# Nanobody mutants against a phage tail assembly chaperone

The target is a phage tail assembly chaperone, possibly a single domain of it. The site is mostly helical, with hydrophobic side chains flanked by charged residues and an acidic loop.

Target sequence: MAGKIKFTLTPQPTFKHKVPMPIPGAGFAEVEITFKHRSKAEFKEFMERAKEQDDDVALVMDVASGWELQEPFDQEHVGKLVDSYVGAARAIFTAYVDELIKARVGN

Starting nanobody (VHH): QLQLVESGGGLVQAGGSMRLSCAASRNIRLFVMGWHRQAPGKQRELVAKIFFLVIDYADSVKGRFTISRDNTKNTVYLQMNSLKVEDTAVYYCAASGLFSRESYWGQGTQVTVSS

Predicted complex (target, then binder):
Amino acid sequence: MAGKIKFTLTPQPTFKHKVPMPIPGAGFAEVEITFKHRSKAEFKEFMERAKEQDDDVALVMDVASGWELQEPFDQEHVGKLVDSYVGAARAIFTAYVDELIKARVGN
Amino acid sequence: QLQLVESGGGLVQAGGSMRLSCAASRNIRLFVMGWHRQAPGKQRELVAKIFFLVIDYADSVKGRFTISRDNTKNTVYLQMNSLKVEDTAVYYCAASGLFSRESYWGQGTQVTVSS
């Protein structure tokens, strides 16, 4: 019944969520991503940027600030991720938007 | 590939209303969806676009046209009210993939507004 996270008016700046990454020939592997929490106004501004974004690395760096992988979370290593796994940016973006929309009443 | 098919066009009197539909062949959730129009002798212009909660309208249609989407039906709508003769054009549904950078266009549907 009692959860580990108490509801407050000041949400944590990040949240963690496991993202199913497609692995060619092996199905999916879950990778825990540390995502940036965004207010309604910040989310709308983000969506406006995403609408015009043509760089998958920039999009991933816009929504996330960390991961469970051994490598540092930075532009170089996110670049390797999206180059090695074509569907990775889409998987991360989809998980992010689903979690933020799911947490919003009436969306 | 994503196929887009517009419907709902036709002839309408000035001041009237009309709703256009754009049926997509697969899920459109991660696409920037839009309506464009091309009047005779003019360049194709953006009318409206929608991506999640973000909607943009051309100034000439603000307050008269409403874009919406139903992701469960893979369909985008354009409700056109208070139609004017200058709204006469072929209307095209368009989609831009966020990650593929591909653009897709429908065949267009004619809207004719008579005075």
């Amino acid at each position: 019944m009692a959860g580990k996270i108490k509801f407050t008016l000041t949400p944590q700046p990040t949240f963690k969520h496991k993202v199913p990454m497609p692995i060619p020939g092996a199905g999916f592997a879950e990778v825990e991503i540390t995502f940036k929490h965004r207010s309604k106004a910040e989310f709308k501004e983000f969506m406006e940027r995403a609408k015009e974004q043509d760089d998958d690395v920039a999009l991933v760096m816009d929504v996330a600030s960390g991961w469970e992988l051994q490598e540092p979370f930075d532009q170089e290593h996110v670049g390797k991720l999206v180059d090695s796994y074509v569907g990775a940016a889409r998987a991360i973006f989809t998980a992010y938007v689903d979690e933020l929309i799911k947490a919003r009443v009436g969306n | 590939q994503l196929q887009l098919v517009e419907s709902g066009g036709g002839l309408v009197q000035a001041g009237g209303s009309m709703r256009l539909s754009c049926a997509a062949s697969r899920n459109i959730r991660l696409f920037v969806m839009g309506w464009h129009r091309q009047a005779p002798g003019k360049q194709r212009e953006l009318v409206a676009k929608i991506f999640f909660l973000v909607i943009d309208y051309a100034d000439s249609v603000k307050g008269r046209f409403t874009i919406s989407r139903d992701n469960t039906k893979n369909t985008v709508y354009l409700q056109m009210n208070s139609l004017k003769v200058e709204d006469t054009a072929v209307y095209y549904c368009a989609a831009s993939g966020l990650f593929s950078r591909e653009s897709y266009w429908g065949q267009g549907t004619q809207v004719t507004v008579s005075s």

All structures, and every gain or loss in binding, come from computation and have not been checked by experiment. Residues are numbered sequentially along each chain, without an antibody numbering scheme.

In the starting model, CDR2 covers target F43, M47 and V97, CDR3 reaches target D54, L59 and A89, and all three CDRs meet target F93. Each mutant is built on the current lead, the best design so far, which is initially the starting nanobody.

## 1. G97L and F99L

G97L with F99L gives a poorer predicted binder. In the lead, binder G97 makes no lasting contact, while F99 rests against target L59, A89, R90 and F93. Losing that ring may contribute, but the mutant's placement is too uncertain to tell. The starting design remains the lead.

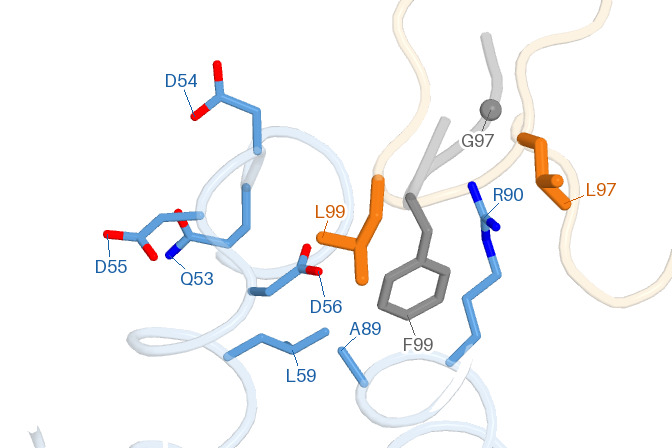
F99L and G97L near target D54, L59 and R90, with old side chains gray, new ones orange and target residues blue. Only one of the repeated predictions is pictured each time, with dashes for its possible hydrogen bonds; the text goes by what most predictions agree on, which may be fewer bonds.

## 2. F52S and F99H

With F52S and F99H, predicted affinity is much lower. Binder F52 normally covers target M47, F93, V97 and I101. No reliable complex emerges, plausibly because both mutations bring polar groups to largely nonpolar surfaces. Neither is kept.

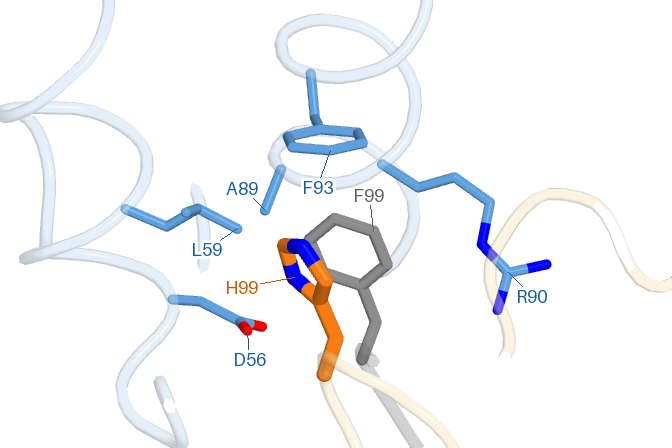
F99H, overlaid on the lead's pose, beside target L59, A89 and F93.

## 3. F52Y and F99G

The pair F52Y and F99G is expected to reduce affinity and is dropped. Tyrosine adds a hydroxyl to the ring beside target M47 and V97, and glycine removes the side chain covering target L59 and A89. Either could hurt, though the new contacts are unresolved.

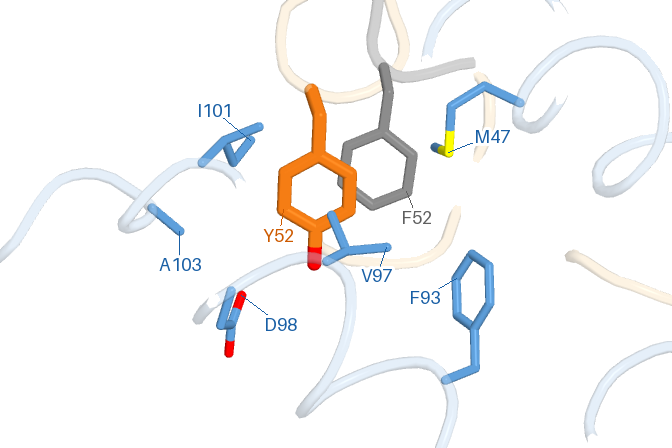
F52Y with target M47, F93, V97 and I101.

## 4. L30K and L98I

L30K plus L98I is predicted to be severely damaging, so the lead stands. Both binder leucines lie against target F93, and L30 also meets target R90. The mutant has no dependable pose, but lysine could be repelled by that arginine, and isoleucine's branching may fit poorly.

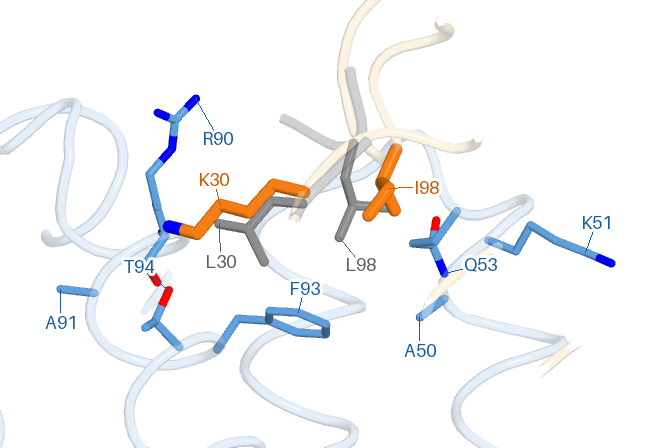
L98I and L30K, superimposed on the lead's pose, near target R90 and F93.

## 5. F51Y and F99M

Combining F51Y and F99M lowers predicted affinity, and neither carries forward. Binder F51 nestles among target M47, A50, K51 and F93, where a hydroxyl may be hard to accommodate. Methionine also replaces the ring beside target L59 with a flexible chain. Where the new side chains settle is unclear.

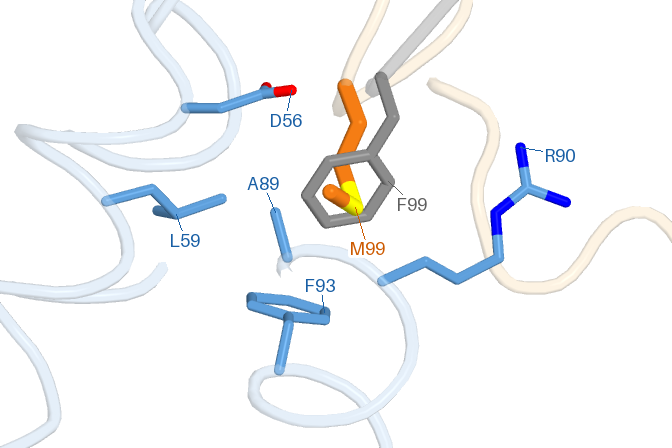
F99M, laid onto the lead's pose, with target L59, A89 and R90.

## 6. F52Y and F99L

The F52Y, F99L mutant is a poorer predicted binder and is set aside. Both original rings touch target F93, so altering them together may loosen the packing around it. Without a trustworthy model of the complex, this is conjecture.

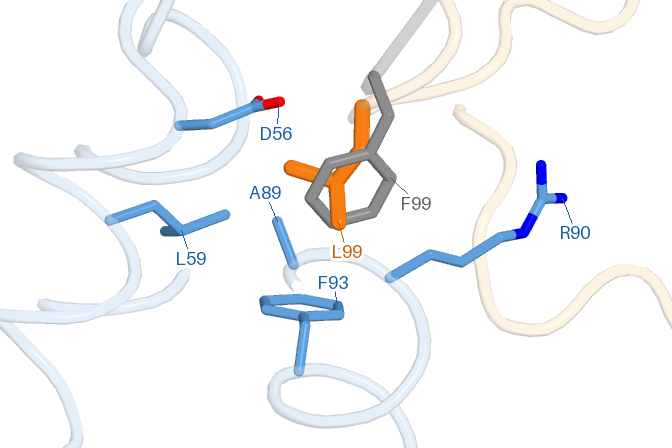
F99L beside target L59, A89, R90 and F93.

## 7. V32Y and F51D

V32Y and F51D together are expected to reduce affinity sharply and are discarded. Binder V32 touches target K51, where tyrosine may be too bulky, and aspartate puts a charge where binder F51 meets target M47 and F93. The mutant cannot be placed reliably, but burying that charge would probably be costly.

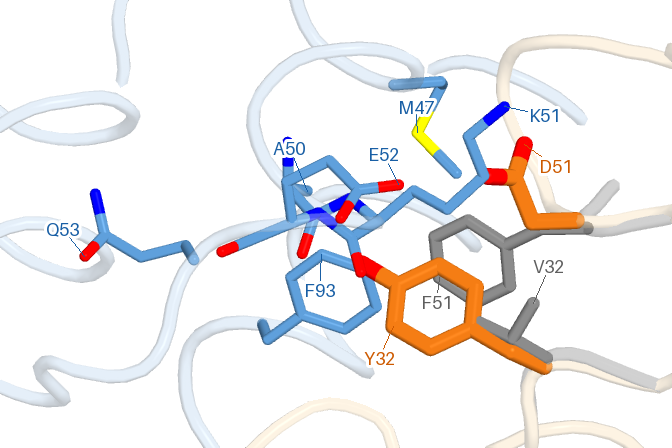
F51D and V32Y, overlaid on the lead's pose, near target M47, K51 and F93.

## 8. L53Y and F99L

For L53Y with F99L, predicted affinity is lower, leaving the starting design in the lead. Binder L53 leans on target F43, and tyrosine may be too large there. The binding geometry is uncertain, and the effect cannot be separated from that of F99L.

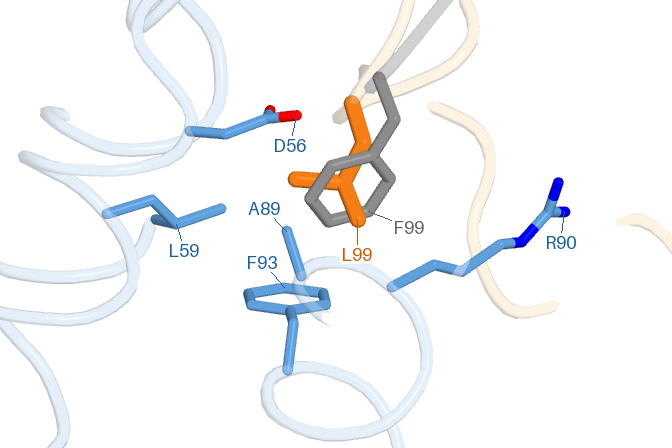
F99L with target D56, L59 and A89.

## 9. D56N and S96R

D56N with S96R makes a better predicted binder, which becomes the current lead. Binder D56 gives up a salt bridge to target K51, and N56 only grazes target E48 and K51. Binder S96 has no stable contact, whereas R96 hydrogen-bonds to the backbone of target K51. Arginine's reach may outweigh the lost bridge, although neither mutation is tested alone.

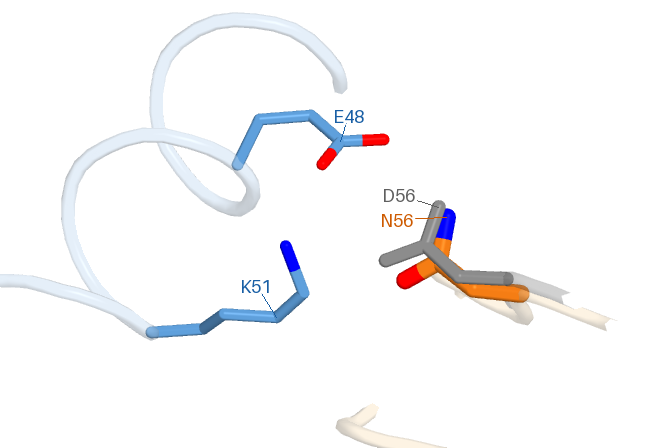
D56N beside target E48 and K51.

## 10. F51E and R96Y

F51E plus R96Y is predicted to be highly damaging, and the lead is unchanged. No convincing pose results. Glutamate, like aspartate earlier, probably suits the surface at target M47 and F93 poorly, while tyrosine replaces the arginine that bonds to the target K51 backbone.

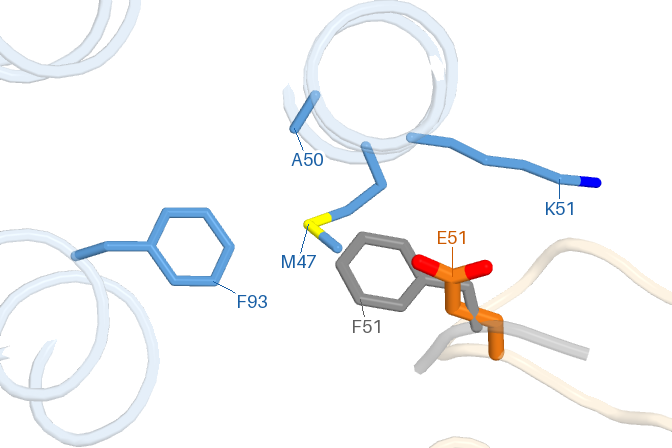
F51E among target M47, A50, K51 and F93.

## 11. L53I and F99L

L53I and F99L are together expected to enhance affinity, and both join the lead. Binder I53 keeps the contact with target F43. Binder L99 retains target L59 and A89 but leaves R90 and F93 for Q53, D54 and D56, forming a backbone-to-backbone hydrogen bond with Q53.

Nearby, binder R96 gains a salt bridge to target E52, and binder L98 reaches target L59. Binder R101 trades its bridge to target D56 and its hydrogen bond to the D54 backbone for a salt bridge with D54. Since F99L also appears in three poorer mutants, its value may depend on the accompanying residues.

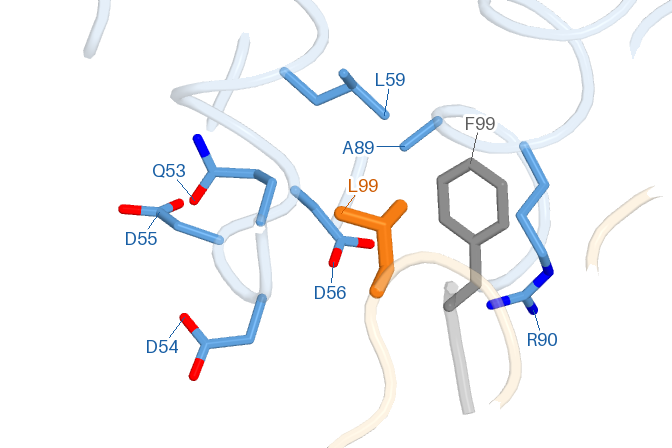
F99L with target Q53, D54, D56, L59 and A89.

## 12. I53G and R96K

After I53G and R96K, predicted affinity is far lower, so mutant 11 stays the lead. Glycine removes the side chain touching target F43, and lysine may not reproduce arginine's bonds to target K51 and E52. Both explanations are tentative because the pose is poorly defined.

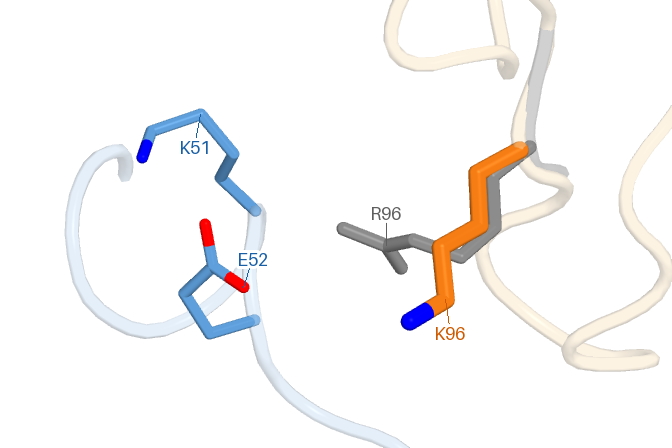
R96K, superimposed on the lead's pose, beside target K51 and E52.

## 13. F52Y and E102G

F52Y with E102G yields a much poorer predicted binder and is not kept. Binder Y52 still covers target M47, F93 and V97 and also touches I101. Binder position 102 has no persistent contact before or after, while binder L98 loses target L59. These modest shifts do not explain so large a drop.

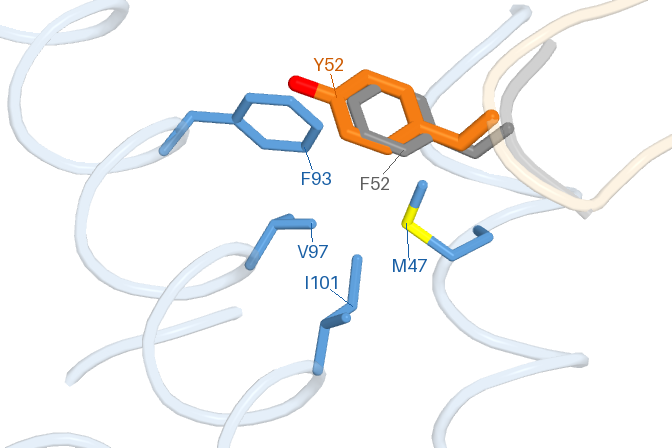
F52Y beside target M47, F93, V97 and I101.

## 14. G97L and R101K

The combination of G97L and R101K is predicted to be advantageous and becomes the current lead. Binder L97 rests on target R90, a contact glycine lacks. Binder K101 stays against target D54 but without arginine's salt bridge. The added packing may compensate, though G97L also occurs in the poorer mutant 1, so any benefit probably depends on context.

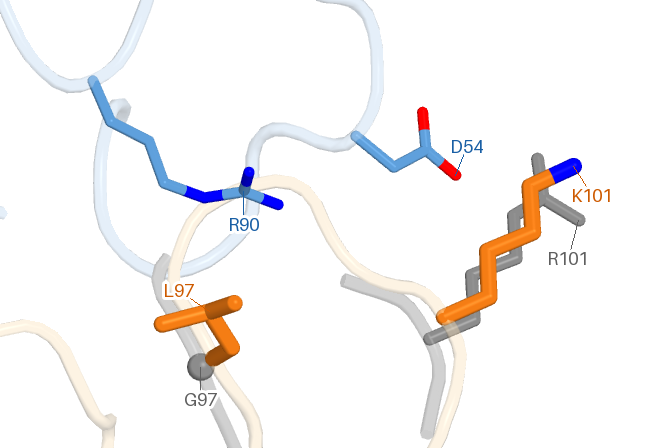
R101K and G97L with target D54 and R90.

## 15. R29Y and L99H

R29Y plus L99H is expected to reduce affinity greatly, and the lead holds. Tyrosine cannot form binder R29's salt bridge to target D98, and histidine brings a polar ring where leucine meets target L59 and A89. Either may matter, as the new contacts cannot be assigned.

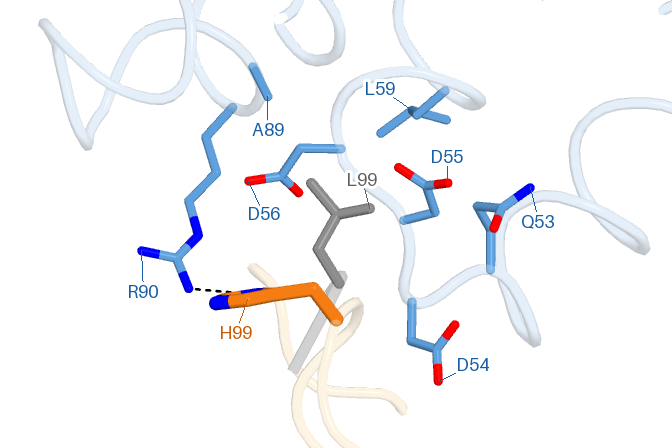
L99H near target Q53, D54, L59 and A89.

## 16. V54I and L99T

With V54I and L99T, the nanobody is a far poorer predicted binder, and neither mutation is retained. Binder V54 fits against target M47, E48 and K51, where isoleucine could crowd. Threonine may be too short and polar for target L59 and A89. No reliable pose is available to check either idea.

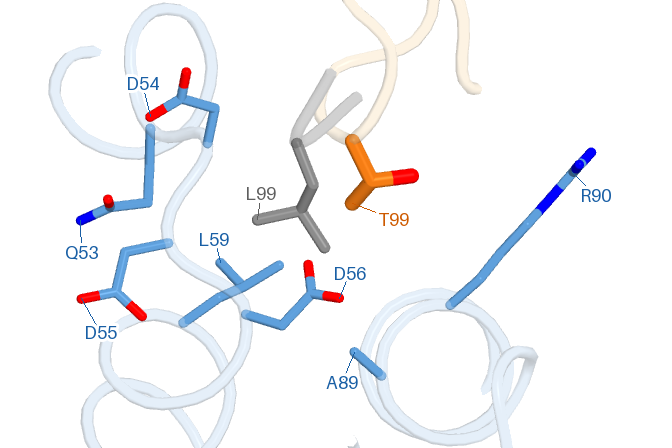
L99T beside target D54, D56, L59 and A89.

## The overall lead

Mutant 14 is the best design and a far better predicted binder than the start, with a confidently modelled interface. It carries L53I, D56N, S96R, G97L, F99L and R101K.

Final sequence: QLQLVESGGGLVQAGGSMRLSCAASRNIRLFVMGWHRQAPGKQRELVAKIFFIVINYADSVKGRFTISRDNTKNTVYLQMNSLKVEDTAVYYCAARLLLSKESYWGQGTQVTVSS

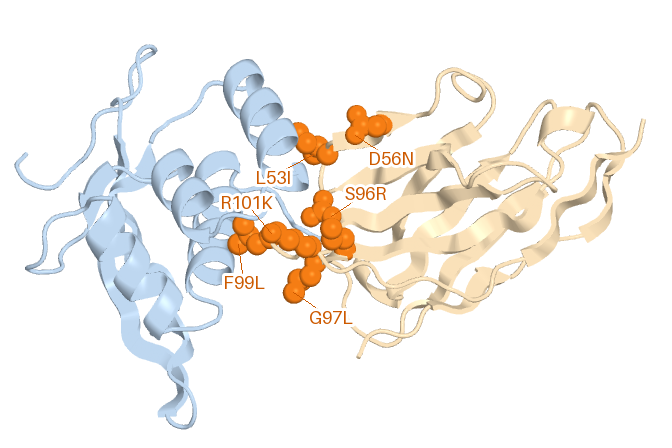
The final complex, with the target pale blue, the binder pale orange and side chains that differ from the start as orange spheres.

## What this target wants from a binder

The predictions favor a hydrophobic core around target F93, supplied by binder L30, F51, F52 and L98, with both phenylalanines also covering target M47. Aliphatic side chains extend it: binder I53 on target F43, V32 and V54 on target K51, L97 on target R90, and L99 between the target's acidic loop, L59 and A89.

Around this core, the models favor complementary polar groups. Binder R29 pairs with target D98, binder K49 and R96 pair with target E52, and binder K101 lies against target D54. Binder N56 and R96 hydrogen-bond to target K51.

Because mutations come in pairs, preferences at single positions are inferences. The predictions argue against charge at binder positions 30 and 51, hydroxyl groups at 51 and 52, glycine or tyrosine at 53, glycine or polar residues at 99, and replacing R29 or R96. They favor leucines at 97 and 99 only in designs that also carry I53, N56 and R96, so these residues are best kept together.